A site that mixes carboxylates, exposed loop backbone and hydrophobic side chains poses a difficult problem: a binder must shield the oily groups without stranding polar ones away from water. The site here lay on a family 28 glycosyl transferase from Bacteroidota, and the binder was an antibody Fv. All structures and outcomes came from computation, not laboratory measurement.

Target sequence: MIFVTVGSQLPFDRFIQAFDELAPELPASQEVIAQVFDMKYEPKHIKTLEYINPGNFKEYISNADLVVSHAGTGTIISVSQLNKPLIVFPRLGELRETRNNHQVDTCLMLEKTCGLQVAYNAAQLKEKIFDFLCGRLPVMEQIPAHASPELLHSLRSFINTGKNLAVGH

Starting Fv: VH: QVQLVQSGGGVVQPGRSLKLSCLASGYKLYFKKMNWVKQRPGRGLEWIGRIDAVGSTVHYNQDFKDRFTISRDKSKNTLYLQMNSLRPEDTAVYYCARLSINKFDDWGQGTLVTVSS VL: DIQMTQSPSTLSASVGDRVTITCKASENIQFFVSWYQQKPGKAPKLLIYGADKLETGVPSRFSGSGSGTDFTLTISSLQPDDFATYYCGQAWSLVRTFGQGTKVEVK

The predicted pose of the binder on its target:
């Protein structure tokens, strides 16, 4: 299954809508499960879960064939350590999806240094999802759990789930 | 290493019921789409249905929907096929399988079911 | 349901022959075709996924091609281990369907 996550702190309706609008173009046998938070968008095609406790969250990630995530540093580190395919879709400060552009800055750095696969818009998201389905999506390099503060931005999900350290903005 | 180990087959009379089991090791069935596939002797492959990952949604081939039920037990990591009102044409080898779109297919060894009087 | 039509149904070949098996889908399935090998008394084994991608451990003499509705499995130089039945299957729709099979026999 493809596991989609927006994190546990902020809504991310633009991301969920982009995926939901893509879903009819995917093979009908391709399962997508999206963890959402305080969402006002009403999905038409994808299955959503509003709450996943920290223990189950790790199980979704480790058992997913692909993780598609907001650009939370802690989620990126956790997925990279499992050598699992990952696509990130960053929140934008200019759209008030977050207070600043830390997610975009994290994506730009990790894209260049670790081969992180980033989709900055819906068209790029579609392209990378089809790269995955065709077996052509690169897997990023592992990020050590003790990585530098510039790499660590995800806040509470990693504190709640164990050994991965989050470094605030 | 992933393994799918099947059991529960045998010889049964027409009209009877049988429950096939498929035990997984190496991954959790709850997070995988799992399928049952029928193969009659000397014949091709026929998809019976699939249970989706996470939850209990099942999709069936219409030819089997009325007599066959797919389920799983999360705690036992086991997939089931309940077959009711068995007919001679249900005589086949039955496979449990993970039929992914990308790369990872896994097949059980198959379970022979023989329906005869 | 999407019908998958294989050709030929039976093929006689010798070791070293180039073998070609075709599969036609009743509607556009893009690249979402898999090819399986099955030997008597054994479960099917995945050879090719996504029309042209080799599964891990499959010999390079196996190749797949095609898109849309027309797909081909090729064995470049048939080996003794390759006498088996081959199936195509589509992974596009909710209901999975398979071709009727192609038996590759000793000539």
């Amino acid at each position: 299954m493809i596991f989609v996550t927006v994190g546990s702190q902020l809504p991310f309706d633009r991301f969920i809508q982009a995926f939901d609008e893509l879903a009819p173009e995917l093979p009908a046998s391709q399962e997508v499960i999206a963890q959402v938070f305080d969402m006002k968008y009403e999905p038409k095609h994808i299955k959503t879960l509003e709450y996943i406790n920290p223990g189950n969250f790790k199980e979704y990630i480790s058992n997913a064939d692909l993780v598609v995530s907001h650009a939370g540093t802690g989620t990126i580190i956790s997925v990279s350590q499992l050598n699992k395919p990952l696509i990130v879709f960053p929140r934008l400060g200019e759209l008030r999806e977050t207070r600043n552009n830390h997610q975009v800055d994290t994506c730009l750095m990790l894209e260049k240094t670790c081969g992180l696969q980033v989709a900055y818009n819906a068209a790029q998201l579609k392209e990378k999802i089809f790269d995955f389905l065709c077996g052509r999506l690169p897997v990023m390099e592992q990020i050590p759990a003790h990585a530098s503060p510039e790499l660590l931005h995800s806040l509470r999900s990693f504190i709640n789930t164990g050994k991965n350290l989050a470094v605030g903005h | 290493q992933v393994q799918l180990v099947q059991s529960g087959g045998g010889v049964v009379q027409p009209g009877r019921s049988l429950k096939l089991s498929c035990l997984a090791s190496g991954y959790k069935l709850y997070f995988k789409k799992m399928n049952w596939v029928k193969q009659r002797p000397g014949r091709g492959l026929e998809w019976i249905g699939r249970i989706d990952a996470v939850g209990s949604t099942v999709h069936y081939n219409q030819d089997f929907k009325d007599r066959f039920t797919i389920s799983r037990d999360k705690s036992k990591n086991t997939l089931y096929l309940q077959m009711n009102s068995l007919r001679p044409e249900d005589t086949a080898v039955y496979y449990c399988a993970r039929l992914s779109i990308n790369k990872f297919d896994d097949w059980g060894q198959g379970t022979l079911v023989t329906v005869s009087s | 349901d999407i019908q998958m039509t294989q050709s030929p149904s039976t093929l006689s070949a010798s070791v070293g022959d180039r073998v070609t098996i075709t599969c036609k889908a009743s509607e556009n399935i893009q690249f979402f075709v898999s090819w399986y090998q099955q030997k008597p008394g054994k479960a099917p084994k995945l050879l090719i996924y996504g029309a042209d991608k080799l599964e891990t451990g499959v010999p390079s003499r196996f190749s797949g091609s095609g898109s849309g509705t027309d797909f081909t499995l090729t064995i470049s130089s048939l080996q003794p281990d390759d006498f088996a039945t081959y199936y195509c299957g589509q992974a596009w729709s909710l209901v999975r369907t398979f071709g009727q099979g192609t038996k590759v026999e000793v000539k």

Numbering is sequential along each chain. Residues marked heavy or light belong to the antibody, and all others to the target. Each variant was built on and compared with the reference, the best design so far.

The first variant had leucine in place of heavy Val54, which lay against Ile33 and Tyr60 and hydrogen-bonded to Lys47 through backbone. It also had isoleucine in place of heavy Gly55 and light Gln30, which grazed Lys47 and Phe130 respectively. Together these were predicted to weaken binding greatly. No reliable pose emerged, though crowding in CDR-H2 was one possible cause.

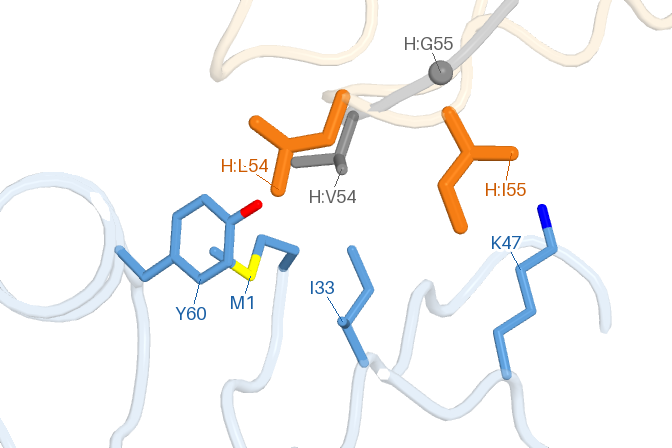
Heavy Val54 to leucine and Gly55 to isoleucine near Ile33, Lys47 and Tyr60, with old side chains gray, new ones orange and target residues blue. Dashes in these pictures mark polar contacts in a single prediction; the text follows the consensus of the predictions, so the two can differ.

Leucine in place of heavy Lys32, which bonded to Asp65 and the Asn63 backbone, accompanied glycine in place of light Lys53, which touched Cys134 and Arg136. Our calculations indicated that the pair was roughly neutral toward complex formation. Both positions largely lost contact, so either the lysines contributed little or relief of repulsion from Arg136 offset the lost salt bridge.

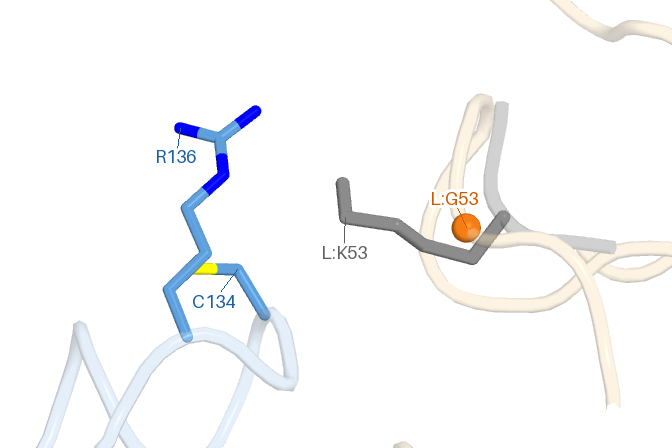
Light Lys53 to glycine, with Cys134 and Arg136.

Next came lysine in place of heavy Phe31, which rested on Glu59, Tyr60 and Asn63, with arginine in place of light Gln30 and isoleucine in place of light Leu94, marginal neighbors of Phe130 and Ala28. This binder was predicted to stick far worse than the reference. Its placement was uncertain, but losing a broad aromatic contact was a likely cost.

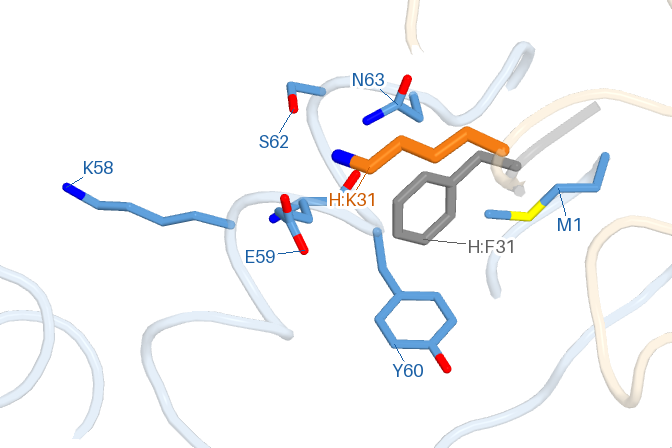
Heavy Phe31 to lysine, laid onto the earlier pose near Glu59, Tyr60 and Asn63.

Another variant carried arginine in place of heavy Lys33, methionine in place of heavy Ile101 and aspartate in place of heavy Asn102. The originals contacted Ser29 and Glu31, Gln30, and faintly Leu133, respectively. The modelled interface was plausibly less stable. Arginine kept the old contacts and methionine reached Asp65 and Phe132, but aspartate found no partner and the heavy Lys32 salt bridge disappeared, perhaps leaving charges poorly compensated.

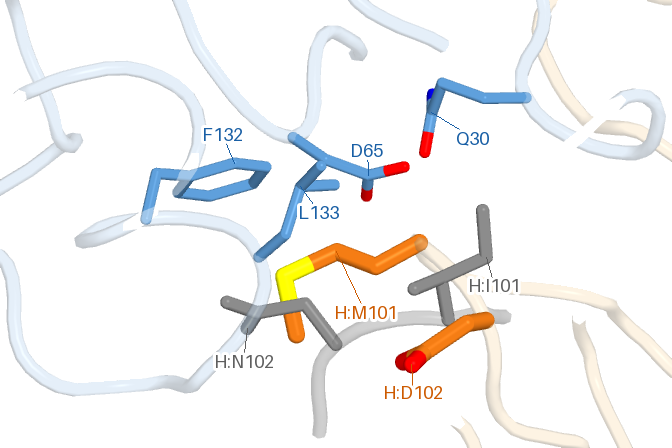
Heavy Ile101 to methionine and Asn102 to aspartate near Asp65, Phe132 and Leu133, with the old binder laid onto the new pose.

Glutamine in place of heavy Lys32, the partner of Asn63 and Asp65, was combined with phenylalanine in place of the unengaged heavy Leu99 and threonine in place of heavy Ile101, beside Gln30. These mutations were expected to tighten binding, and the variant became the reference. Phenylalanine met Ser29, while threonine made a backbone hydrogen bond with Gln30 and touched Phe132 and Leu133. Glutamine only brushed Asn63, but heavy Ser100 now bonded to Asp65, and heavy Arg50 to the Ser29 backbone. A better-seated CDR-H3 may have outweighed the lost salt bridge.

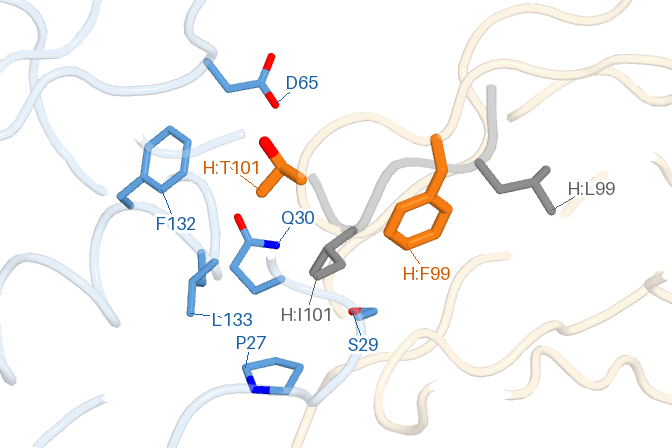
Heavy Ile101 to threonine and Leu99 to phenylalanine, with Ser29, Gln30, Phe132 and Leu133.

Phenylalanine in place of heavy Ser100, hydrogen-bonded to Asp65, came with valine in place of light Phe31, which lay on Cys134. The pair was predicted to strengthen binding and was carried forward. Each new residue packed against its predecessor's partner, and heavy Thr101 took over hydrogen bonding to Asp65. The smaller valine possibly let the surfaces settle together.

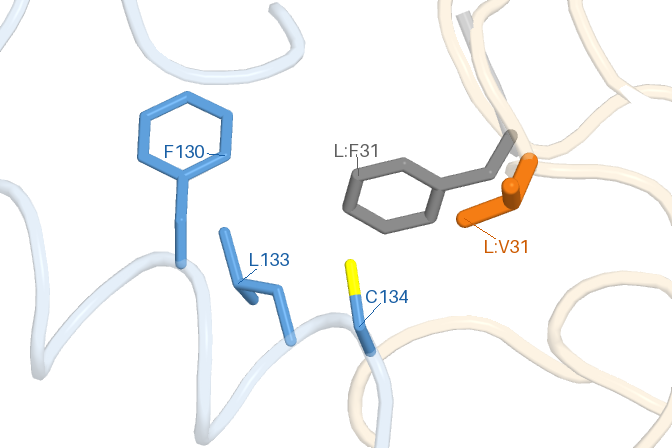
Light Phe31 to valine, with Phe130, Leu133 and Cys134.

The next mutations were leucine in place of heavy Phe31 (on Glu59, Tyr60 and Asn63), tyrosine in place of heavy Lys33 (bonded to the Ser29 backbone) and isoleucine in place of light Phe32 (on Pro27, Phe130 and Leu133). Our calculations indicated that they strongly disfavored complex formation. No dependable structure resulted, though aliphatic side chains may have been poor substitutes for two flat rings.

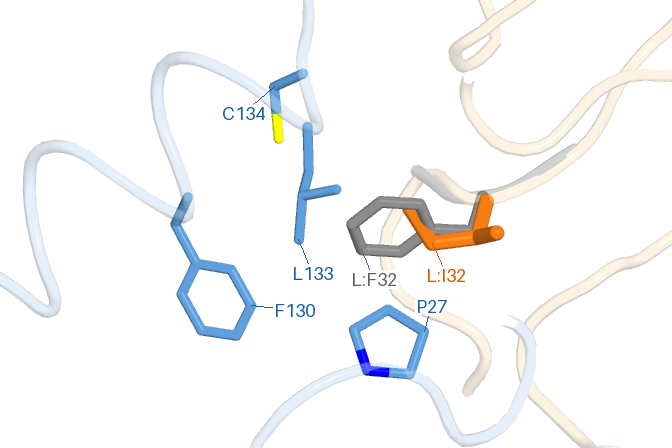
Light Phe32 to isoleucine, laid onto the earlier pose near Pro27, Phe130 and Leu133.

Lysine in place of heavy Gln32, which skimmed Asn63 and Asp65, was paired with glutamate in place of heavy Thr57, which skimmed Lys47. This binder was predicted to stick less well than the reference. Lysine recovered its salt bridge and backbone hydrogen bond, and glutamate remained peripheral, but several contacts with Ser29 and Gln30 vanished. The ion pair may have come at the expense of holding that loop.

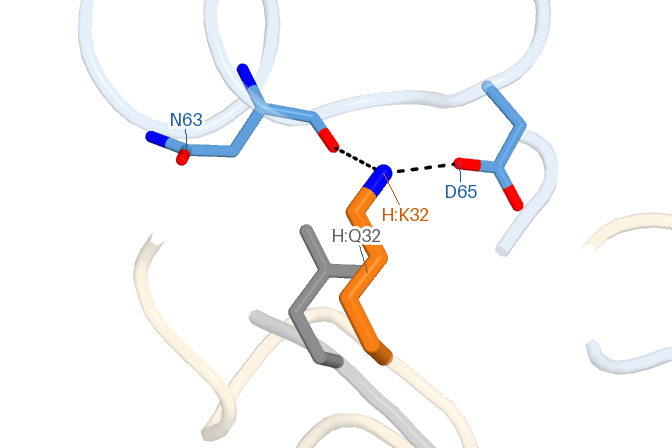
Heavy Gln32 to lysine, with Asn63 and Asp65.

Glutamate in place of heavy Asp52, already close to the like-charged Glu31, accompanied isoleucine in place of light Leu94, at the edge of Ala28 and Ser29. The computed interface was plausibly far less stable, with no settled pose. The longer acid might have sharpened the repulsion, although the light-chain mutation could equally have been responsible.

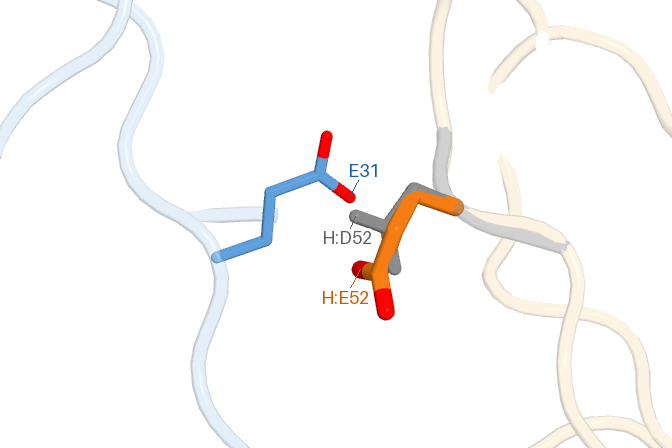
Heavy Asp52 to glutamate, laid onto the earlier pose beside Glu31.

One variant combined leucine in place of heavy Gln32 (near Asn63 and Asp65), tyrosine in place of heavy Phe100 (on Asp65) and valine in place of light Leu94 (near Ala28 and Ser29). Binding was expected to be much weaker, and no trustworthy contacts were available to explain why. All three variants with a β-branched residue at light 94 had now failed, though always alongside other mutations.

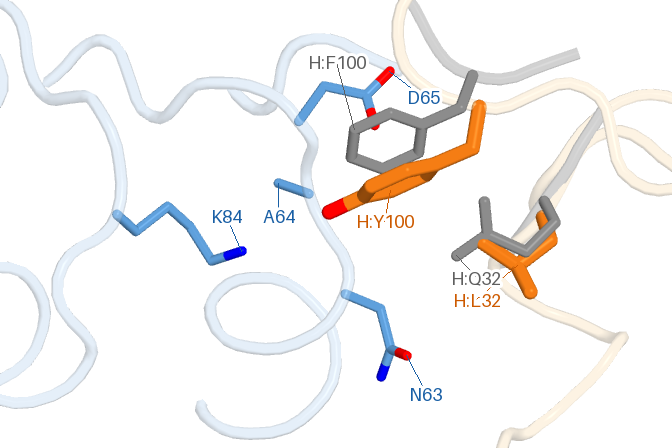
Heavy Phe100 to tyrosine and Gln32 to leucine, with Asn63, Asp65 and Lys84.

Leucine in place of heavy Ala53, which touched Met1 and made a backbone hydrogen bond with Glu31, came with methionine in place of heavy Phe100, on Asp65. These were predicted to weaken binding severely. The complex could not be placed reliably; since backbone bonding demands close approach, leucine may have been too large.

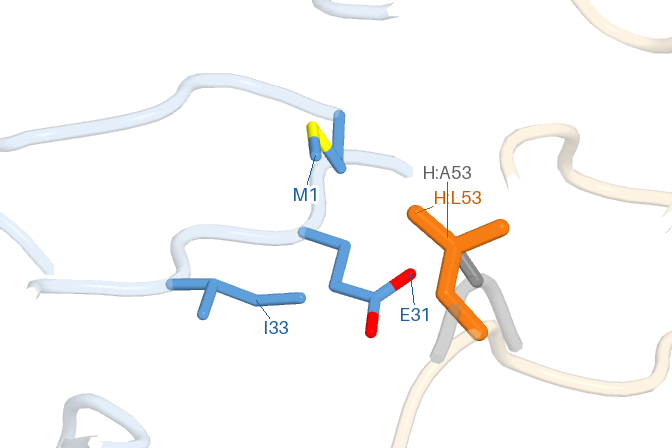
Heavy Ala53 to leucine, laid onto the earlier pose near Met1, Glu31 and Ile33.

Isoleucine in place of heavy Thr101, which bonded to Gln30 and Asp65 and touched Phe132, joined phenylalanine in place of light Val31, on Cys134. Our calculations indicated that complex formation was heavily disfavored. Both new residues packed against the target, but the hydrogen bonds of heavy 101 were gone, as was one between light Trp92 and Ser29. Hydrocarbon apparently could not replace a hydroxyl beside a carboxylate.

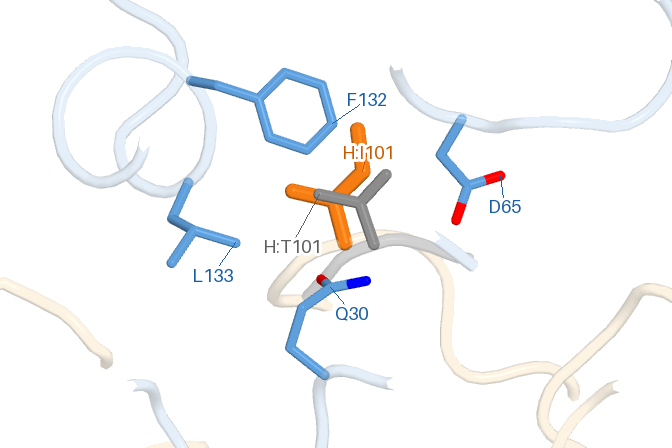
Heavy Thr101 to isoleucine, with Gln30, Asp65, Phe132 and Leu133.

A further variant had leucine in place of heavy Phe99, phenylalanine in place of light Val31 and asparagine in place of light Lys53, which had touched Ser29, Cys134 and Gly135 respectively. It was predicted to stick far worse than the reference. Asparagine bonded to the Cys134 backbone, but leucine scarcely reached Ser29, and heavy Thr101 lost hydrogen bonds to Gln30 and Asp65. The ring at light 31, still on Cys134 and shared with the preceding variant, was a reasonable suspect.

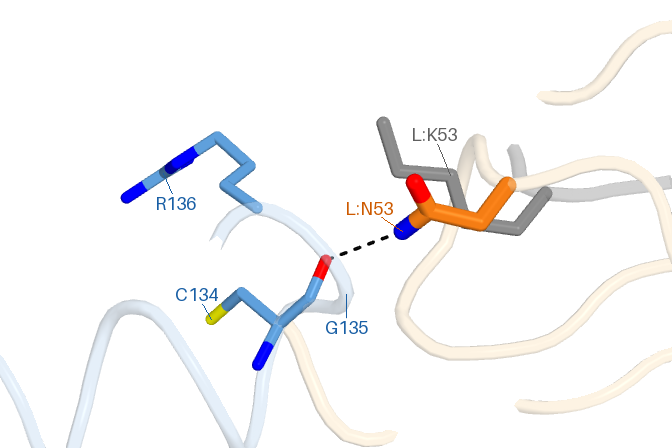
Light Lys53 to asparagine, with Cys134, Gly135 and Arg136.

Asparagine in place of heavy Lys28 (salt-bridged to Glu59) was tried with glutamine in place of heavy Lys33 (bonded to the Ser29 backbone) and serine in place of heavy Phe100 (on Asp65). The modelled interface was plausibly more stable, making this the reference. Asparagine bonded to Glu59, glutamine to both Ser29 and Glu31, and serine to Asp65. Neutral donors may have satisfied these acids at a lower desolvation cost than lysine. The return to serine also hinted that valine had driven the earlier paired gain.

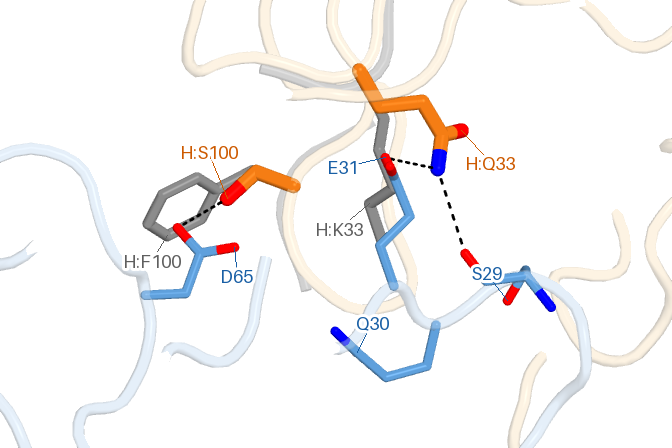
Heavy Lys33 to glutamine and Phe100 to serine, with Ser29, Glu31 and Asp65.

Tyrosine in place of heavy Phe99, on Ser29, accompanied serine in place of light Phe32, on Pro27 and Leu133. Binding was expected to be weaker. Tyrosine added a hydrogen bond to Ser29, but serine left Leu133 and only grazed Pro27, so the lost hydrophobic cover probably dominated.

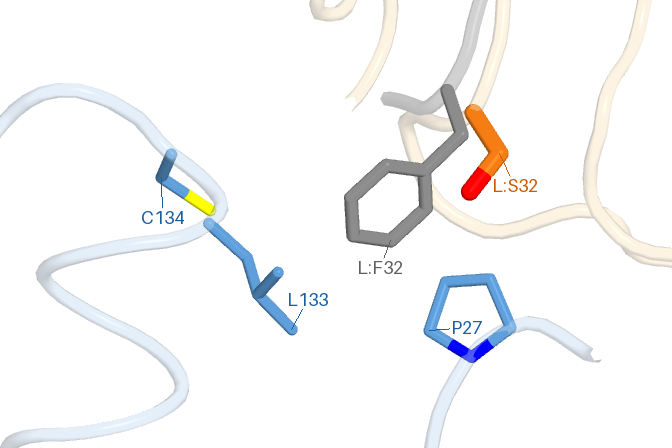
Light Phe32 to serine, with Pro27, Leu133 and Cys134.

Aspartate in place of the unengaged heavy Gly55 came with glutamine in place of heavy Asn102, bonded to the Leu133 backbone, and threonine in place of light Lys53, on Gly135. Predicted binding was essentially unchanged, and the reference stood. Aspartate paired with Lys47, glutamine bonded to Ser29 and Gln30, and threonine to the Cys134 backbone, while heavy Arg50 released Ser29. The new bonds perhaps only repaid those surrendered to water and former partners.

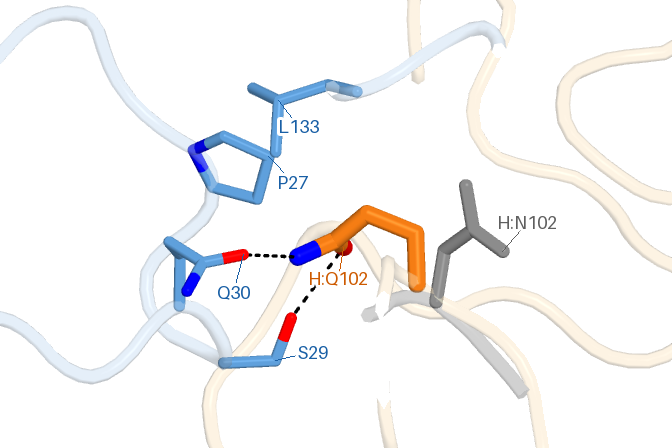
Heavy Asn102 to glutamine, with Pro27, Ser29, Gln30 and Leu133.

Lysine in place of heavy Asn28, bonded to Glu59, was combined with leucine in place of both heavy Phe99 and light Arg96, which lay against Ser29. Our calculations indicated a roughly neutral effect on complex formation, and the reference was kept. Both leucines withdrew from Ser29, but the Glu59 salt bridge returned and heavy Asn102 gained Pro27 and Ser29, possibly compensating.

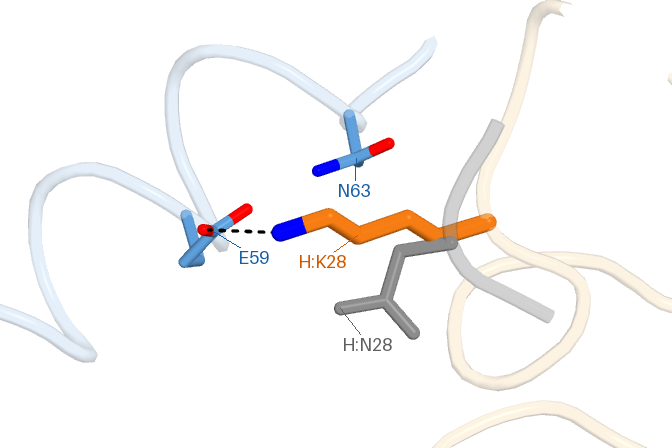
Heavy Asn28 to lysine, with Glu59 and Asn63.

The best design overall carried heavy Asn28, Gln32, Gln33, Phe99 and Thr101 with light Val31. It was predicted to bind far better than the starting Fv, in a confidently modelled pose.

Final Fv: VH: QVQLVQSGGGVVQPGRSLKLSCLASGYNLYFQQMNWVKQRPGRGLEWIGRIDAVGSTVHYNQDFKDRFTISRDKSKNTLYLQMNSLRPEDTAVYYCARFSTNKFDDWGQGTLVTVSS VL: DIQMTQSPSTLSASVGDRVTITCKASENIQVFVSWYQQKPGKAPKLLIYGADKLETGVPSRFSGSGSGTDFTLTISSLQPDDFATYYCGQAWSLVRTFGQGTKVEVK

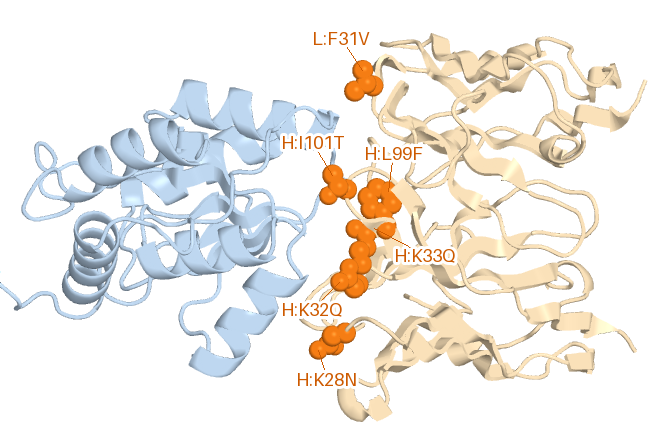
The final complex, with the target pale blue, the binder pale orange and side chains that differ from the start as orange spheres.

The predictions favored aromatic cover for the target's hydrophobic patches: heavy Phe31 on Tyr60, light Phe32 on Pro27 and Leu133, and the never-varied light Trp92 on Leu26 and Pro27. Between them, the loop from Ala28 to Glu31 was held by hydrogen bonds from heavy Gln33, Arg50 and Ala53 and light Ala91 and Trp92. The acids suited neutral donors, with heavy Gln33 at Glu31 and heavy Thr101, supported by Ser100, at Asp65. Compact residues were favored at light 31 and heavy 53 and 54, whereas heavy 28 and 99 and light 53 appeared more tolerant.

Since mutations always came in groups, these preferences remained inferences. The predictions argued against removing the rings at heavy 31 or light 32, making heavy 101 hydrophobic, lengthening the acid at heavy 52, branching light 94 at the β-carbon, or counting on an added salt bridge to tighten binding.